Minibinder design against the terminase small subunit

The target was the terminase small subunit from Magnetospirillum fulvum.

Target sequence: MGTVNASQEPGREEIESALAEASRIKQDTLSFMQAAEKADNVFIRRNEGKPEGYTETPYGAALVGARESVDRLMIVISSLTRLQRSHATMFAADFRELLREIERARVTLAGLGTPPDSEDDDDEEED

Starting binder sequence: SIFYLFKLVLYKDIEDSEELEEGIEAIKKVYKKNPPKNKRDRFLYERYLRRFEDVYEAMKKYEEN

A model of the two together, with the target as the first chain:
Amino acid sequence: MGTVNASQEPGREEIESALAEASRIKQDTLSFMQAAEKADNVFIRRNEGKPEGYTETPYGAALVGARESVDRLMIVISSLTRLQRSHATMFAADFRELLREIERARVTLAGLGTPPDSEDDDDEEED
Amino acid sequence: SIFYLFKLVLYKDIEDSEELEEGIEAIKKVYKKNPPKNKRDRFLYERYLRRFEDVYEAMKKYEEN
């Protein structure tokens, strides 16, 4: 299907572009999560046994949001990959929903800010 | 960390629920062979696995539509 009736079907270049963008955002979000989890683990070790204690880690809330975003992107990527490989079609409205999910994930990633600085630790050790 | 165990699946661009299920089963095998000793990592494992099961169910629902 190569017609100009774009209201019913996304083009192959559109599918490819969306897949690439979703994958990039997922990878960047995961990179943040890896660094943030490491920093939270350091925080936990440093604060075990202290009288004042703690109720949250520095990145706990951000990690929850980031993982939710990754989970949604896995579904989006699955959908787009199947379209790309099967040469199947998708209604324009359904494709726009996938694009909204990608945009939502992009906003989430931007809100995470700079990844934690992990270069201060010589070793990443688990007790 | 427990995140590393899930990393190989999280970083893959999974095509469908069957591929995700294979990844989940591989994670379960690795975990069973060498379960972490501390309670926190065991708790995080169950939490991370639960999220993957939710993703799996969502993928299956999409595939059936």

Every structure and binding outcome described here was predicted by computation, and none was measured.

Trial 1. E15R was expected to enhance affinity over the starting design. The binder's loop residue Glu15 had formed a salt bridge with target Arg85, made a backbone hydrogen bond to Ser78 and rested against Thr81 and Arg82. Arg15 made its backbone bond to target Thr81 instead and brought a positive charge close to Arg85. The binder shifted, losing some first-helix contacts but forming salt bridges from Asp16 to target Arg85 and from Lys7 to target Glu37, which may have outweighed the repulsion. This variant became the template, the design on which mutations were then made.

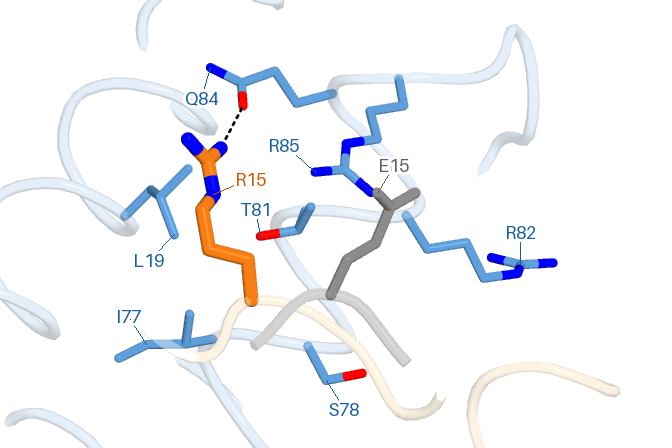
E15R is shown with the old side chain in gray, the new one in orange and target residues, including Thr81, Arg82 and Arg85, in blue. Here and below, any dashes link polar atoms that lie close in one sampled model; some don't hold up in repeat predictions, and the text doesn't count them.

Trial 2. R51L+A58V+N65F was expected to reduce affinity sharply. In the binder's third helix, Leu51 still lay against target Arg67 but could not keep arginine's salt bridge to Asp71. Binder Val58 met target Ile75 as alanine had, and the terminal Phe65 only grazed target Arg82. The pose moved, and both salt bridges gained in trial 1 disappeared. Lost charge pairing was a plausible cause, though no single mutation could be blamed.

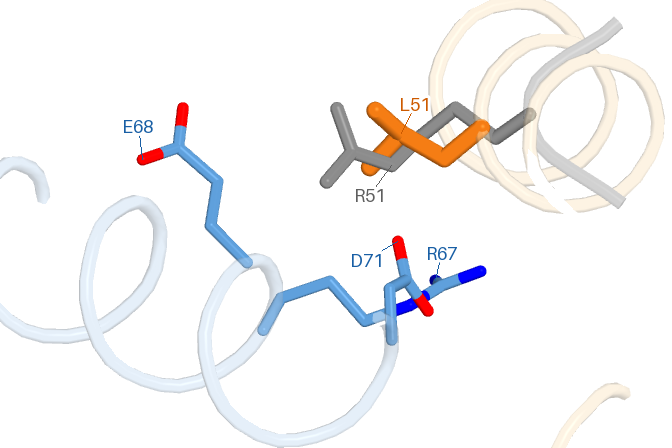
R51L is shown beside target Arg67, Glu68 and Asp71.

Trial 3. A large reduction in affinity was expected from K7Q+L10P+Y11G. In the template's first helix, Lys7 paired with target Glu37, Leu10 touched target Leu30 and Arg67, and Tyr11 lay against target Leu30 and Gln34. The variant could not be placed reliably, so its contacts were unknown. Proline and glycine both tend to destabilize helices, and may have disturbed the fold as well as removing contact surface.

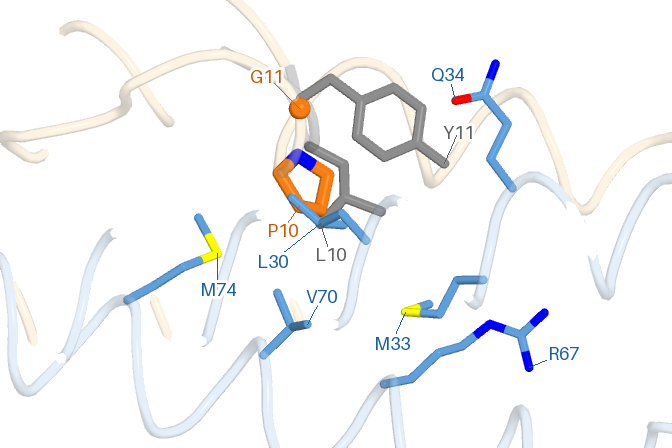
L10P and Y11G appear with target Leu30, Gln34 and Arg67.

Trial 4. E63Y was expected to reduce affinity greatly. Near the end of the binder's third helix, Glu63 had hydrogen-bonded to target Ser78 and engaged Arg82 through packing and a backbone hydrogen bond. No dependable pose emerged for the variant. A bulky, neutral ring may have been a poor substitute for an acid beside the target's arginine.

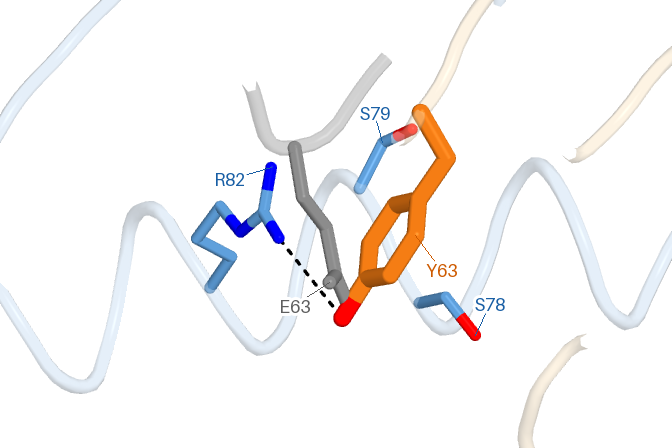
E63Y is drawn with target Ser78, Ser79 and Arg82.

Trial 5. K7E+R15K+S17T was expected to reduce affinity. Reversing the charge at binder position 7 exchanged the salt bridge with target Glu37 for a hydrogen bond to Gln34. Binder Lys15 touched target Thr81 and made a backbone bond to Ser78, while binder Thr17 lost serine's faint contact with that same Ser78. The shifted binder gained backbone bonds to target Lys26, but its Met59 left target Met74. The losses apparently outweighed the gains, though each mutation's share was unclear.

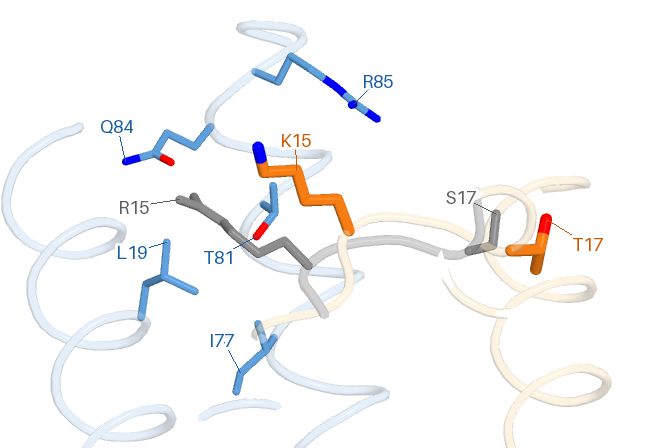
R15K and S17T are shown with target Ile77, Thr81 and Arg85.

Trial 6. For F52Y, the expected result was much reduced affinity. Phe52, in the binder's third helix, had only brushed target Arg67, and the variant had no trustworthy placement. So slight a contact did not explain the result. One possibility was that the added hydroxyl entered a sheltered space without a hydrogen-bonding partner.

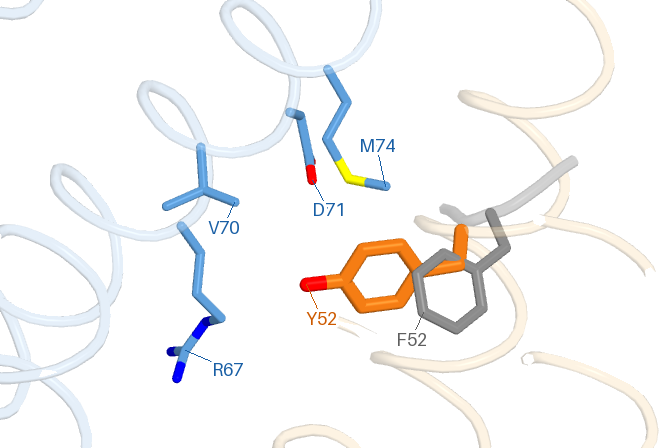
F52Y appears with target Arg67, Val70, Asp71 and Met74.

Trial 7. R51A was expected to reduce affinity substantially. Binder Arg51 had lain along target Arg67, despite their like charges, and formed a salt bridge with Asp71. Alanine scarcely reached either. Binder Val55 and Met59 also lost their respective contacts with target Met74 and Ile75, although binder Tyr11 gained a hydrogen bond to target Gln34. Arginine's reach and charge seemed worth more than relief from the repulsion.

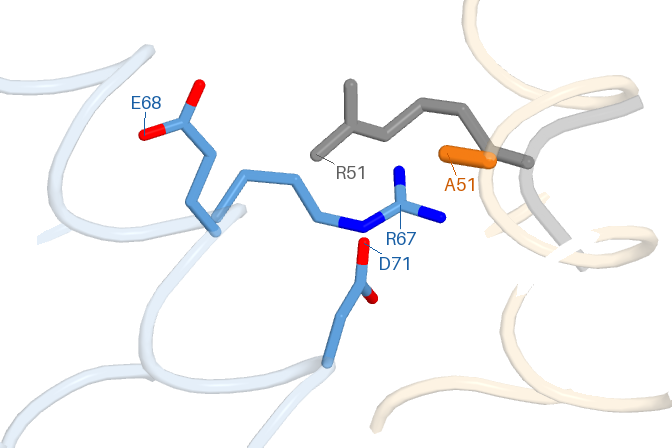
R51A is drawn beside target Arg67, Glu68 and Asp71.

Trial 8. Y62V brought a large expected reduction in affinity. The tyrosine in the binder's third helix had reached target Ile75, whereas valine met Ser79. Binder Met59 also left target Ile75, and binder Lys7 exchanged its salt bridge for a hydrogen bond to target Gln34. Valine is short, branched near the backbone and relatively unfavorable in helices, so it may have unsettled this end of the interface.

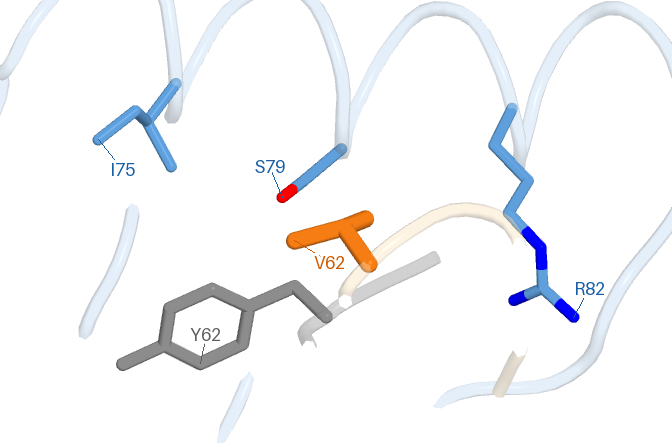
Y62V is shown with target Ile75, Ser79 and Arg82.

Trial 9. E63M was expected to reduce affinity steeply. Binder Met63 rested on target Ser78 but lacked glutamate's hydrogen bond there and its contacts with Arg82. The pose shifted, separating binder Lys7 from target Glu37 and binder Val55 from target Met74. Together with trial 4, this suggested that the site suited a polar, acidic side chain better than a largely hydrophobic one.

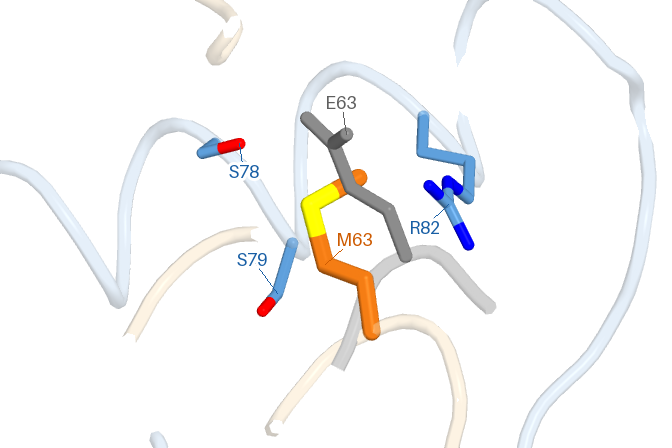
E63M appears beside target Ser78, Ser79 and Arg82.

Trial 10. With R51F, affinity was expected to be greatly reduced. The binder's new ring touched target Val64, Arg67, Glu68 and Asp71, but could form no salt bridge. As the binder moved, its Lys7, Met59 and Glu63 lost interactions with target Glu37, Ile75 and Arg82, respectively. Broader nonpolar contact apparently could not replace arginine on this highly charged patch.

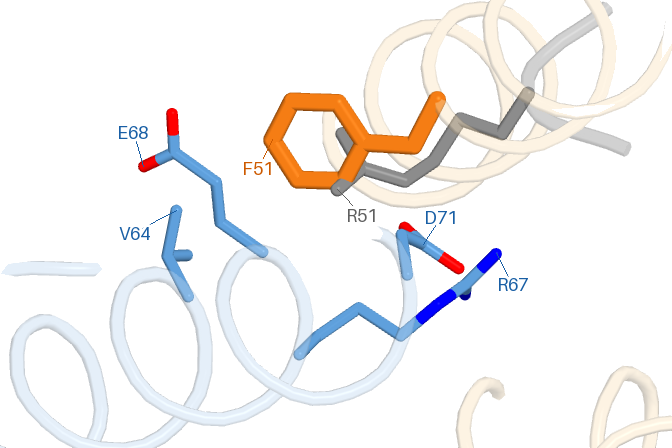
R51F is drawn with target Val64, Arg67, Glu68 and Asp71.

Trial 11. L10S+L20W+V55A was expected to reduce affinity severely. Binder Leu10 had contacted target Leu30 and Arg67. Both Leu20 in the binder's second helix and Val55 in its third had met target Met74, with the valine also touching target Asp71. The variant found no convincing pose. Shrinking two hydrophobic side chains while enlarging another may have spoiled the fit, but the effects could not be separated.

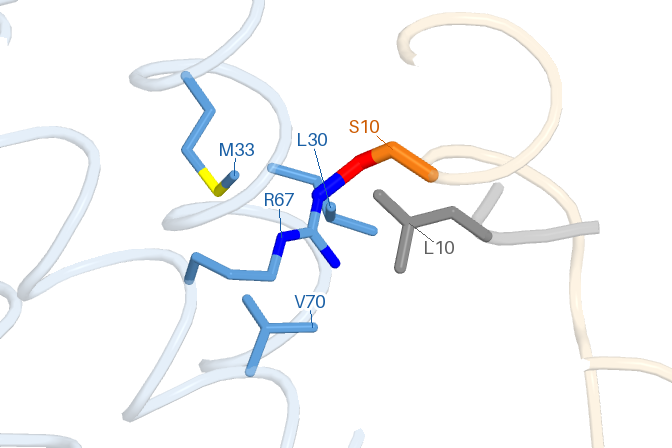
L10S is shown with target Leu30, Met33, Arg67 and Val70.

Trial 12. A strong reduction in affinity was expected for R15Y. In the binder's loop, Tyr15 leaned on target Thr81, and the backbone bond moved from Thr81 to Ser78. The repositioned binder gained backbone bonds to target Lys26 and Gln27 but lost its Lys7 salt bridge and the contact between its Leu10 and target Arg67. These exchanges did not clearly account for so large an effect.

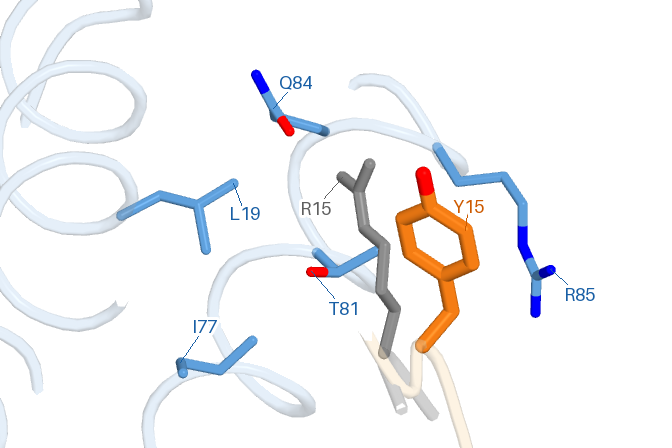
R15Y appears with target Ile77, Thr81, Gln84 and Arg85.

Trial 13. L10A+R15N+Y62F was expected to reduce affinity by a wide margin. It altered three binder contact points at once: Leu10 at target Leu30 and Arg67, Arg15 at target Thr81, and Tyr62 at target Ile75. The modelled complex was too uncertain to interpret. As in trials 3 and 11, the loss of binder Leu10 was a reasonable suspect, but it was not isolated.

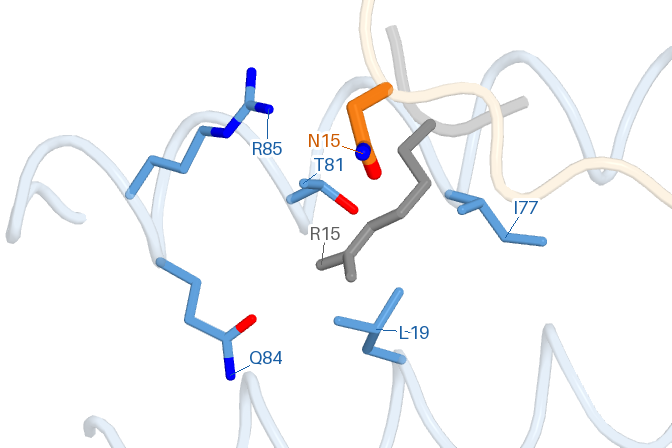
R15N is drawn with target Ile77, Thr81, Gln84 and Arg85.

Trial 14. I14V was expected to reduce affinity greatly. This binder loop residue touched target Met74 both before and after losing one carbon. Elsewhere, binder Met59 and Glu63 lost their packing against target Ile75 and Arg82, respectively, while binder Phe52 reached target Met74 and binder Tyr62 gained a backbone bond to target Arg82. The direct contact offered no explanation, though isoleucine may have helped brace the loop.

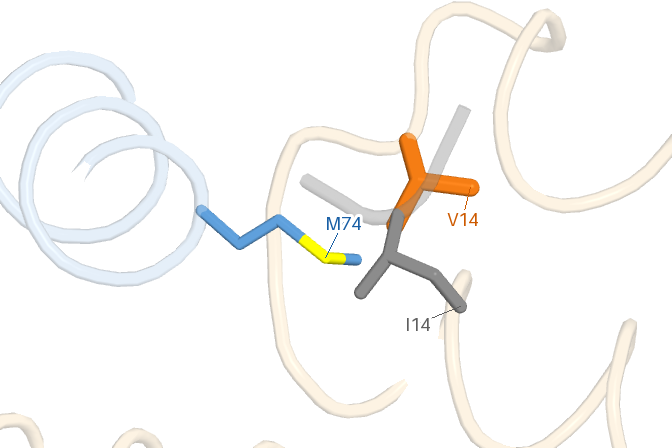
I14V is shown next to target Met74.

Trial 15. Y11K+R15A+Y62L was expected to enhance affinity. Binder Lys11 gave up tyrosine's packing against target Leu30 and Gln34 for a backbone bond to Gln27. Binder Ala15 touched target Thr81, made a backbone bond to Ser78 and removed the like charge near Arg85. Binder Leu62 only skimmed target Ile75, Ser79 and Arg82. In the shifted pose, the binder lost its Asp16 salt bridge, but its Leu10 and Lys12 gained backbone bonds to target Lys26, and its Asp13 hydrogen-bonded to target Ser23. Less repulsion combined with a well-seated loop may have helped, although no mutation could be credited alone. This variant replaced that of trial 1 as the template.

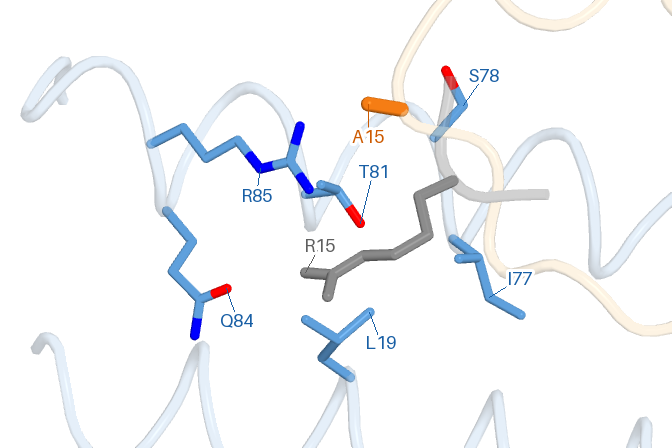
R15A appears with target Ser78, Thr81 and Arg85.

Trial 16. Reduced affinity was expected from F3A+Y4S+L62F. In the binder's first helix, neither Phe3 nor Tyr4 had held a steady target contact, and of their replacements only Ser4 grazed target Asp127. Binder Phe62 lightly touched target Ser79 and Arg82, without leaving leucine's faint contact with Ile75 in place. These small differences explained little, but removing two aromatic side chains may have weakened the binder's own packing.

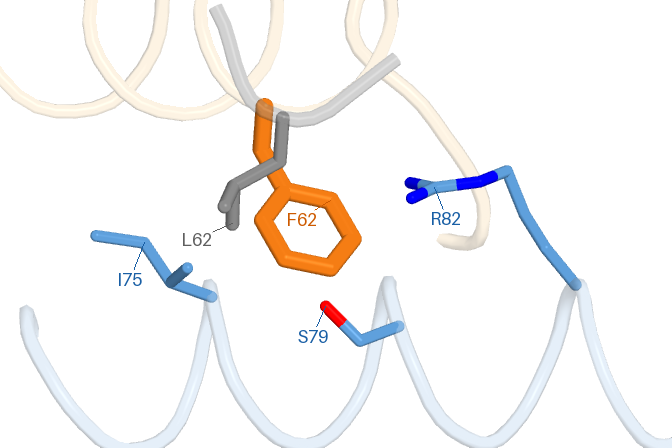
L62F is drawn beside target Ile75, Ser79 and Arg82.

Trial 17. K12F+A15P+E63Q was expected to reduce affinity sharply. In the template, Lys12 and Ala15 made backbone bonds to target Lys26 and Ser78, respectively, and binder Glu63 lay against target Arg82. The variant could not be positioned with confidence. Proline restricts the backbone and lacks an amide hydrogen, so it may have distorted the loop, though either accompanying mutation could also have contributed.

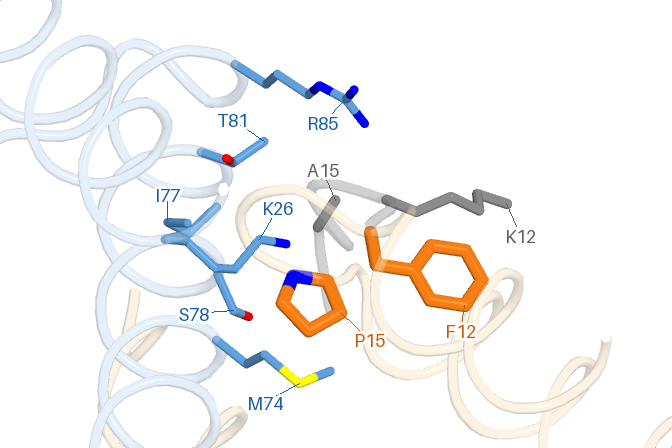
K12F and A15P are shown with the variant laid onto the template's pose, alongside target Lys26, Ile77, Ser78 and Thr81.

The best design overall came from trial 15 and carried Y11K+E15A+Y62L relative to the start. It was expected to have greatly enhanced affinity over the starting binder, and its interface was predicted with confidence.

Final binder sequence: SIFYLFKLVLKKDIADSEELEEGIEAIKKVYKKNPPKNKRDRFLYERYLRRFEDVYEAMKKLEEN

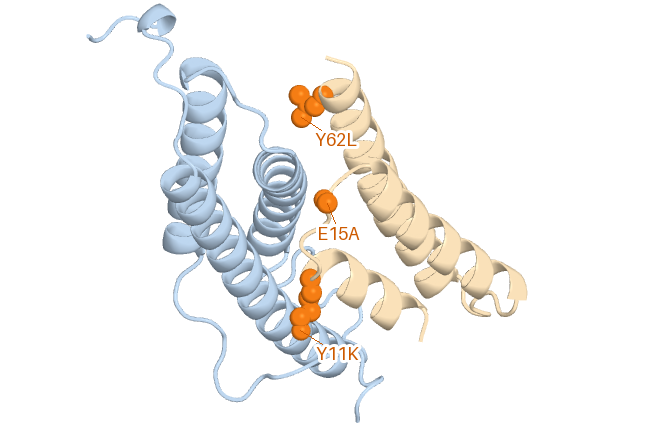
The whole final complex is shown with the target in pale blue, the binder in pale orange and the side chains that differ from the start as orange spheres.

The predictions favored a binder that met the target's helices with both a hydrogen-bonding loop and a hydrophobic helical face. Binder Leu10, Lys11, Lys12 and Ala15 supplied backbone bonds to target Lys26, Gln27 and Ser78, with the leucine also covering target Leu30 and Arg67. The binder's acidic Asp13 engaged target Ser23 and Lys26. At binder position 15, arginine outperformed glutamate and tyrosine, while alanine appeared in the best combination. On the binder's third helix, nonpolar Phe52, Val55, Ala58 and Met59 gathered around target Met74 and Ile75.

On either side of that patch, the predictions preferred arginine at binder position 51, beside target Arg67 and Asp71, and glutamate at binder position 63, beside target Arg82, although neither formed a salt bridge in the final model. They disfavored hydrophobic replacements at those two positions, valine at binder position 62, and even the conservative I14V and F52Y. Combinations that removed binder Leu10 or put proline into the first helix or its adjoining loop also fared badly, so the predictions favored keeping that leucine and leaving this stretch free of proline.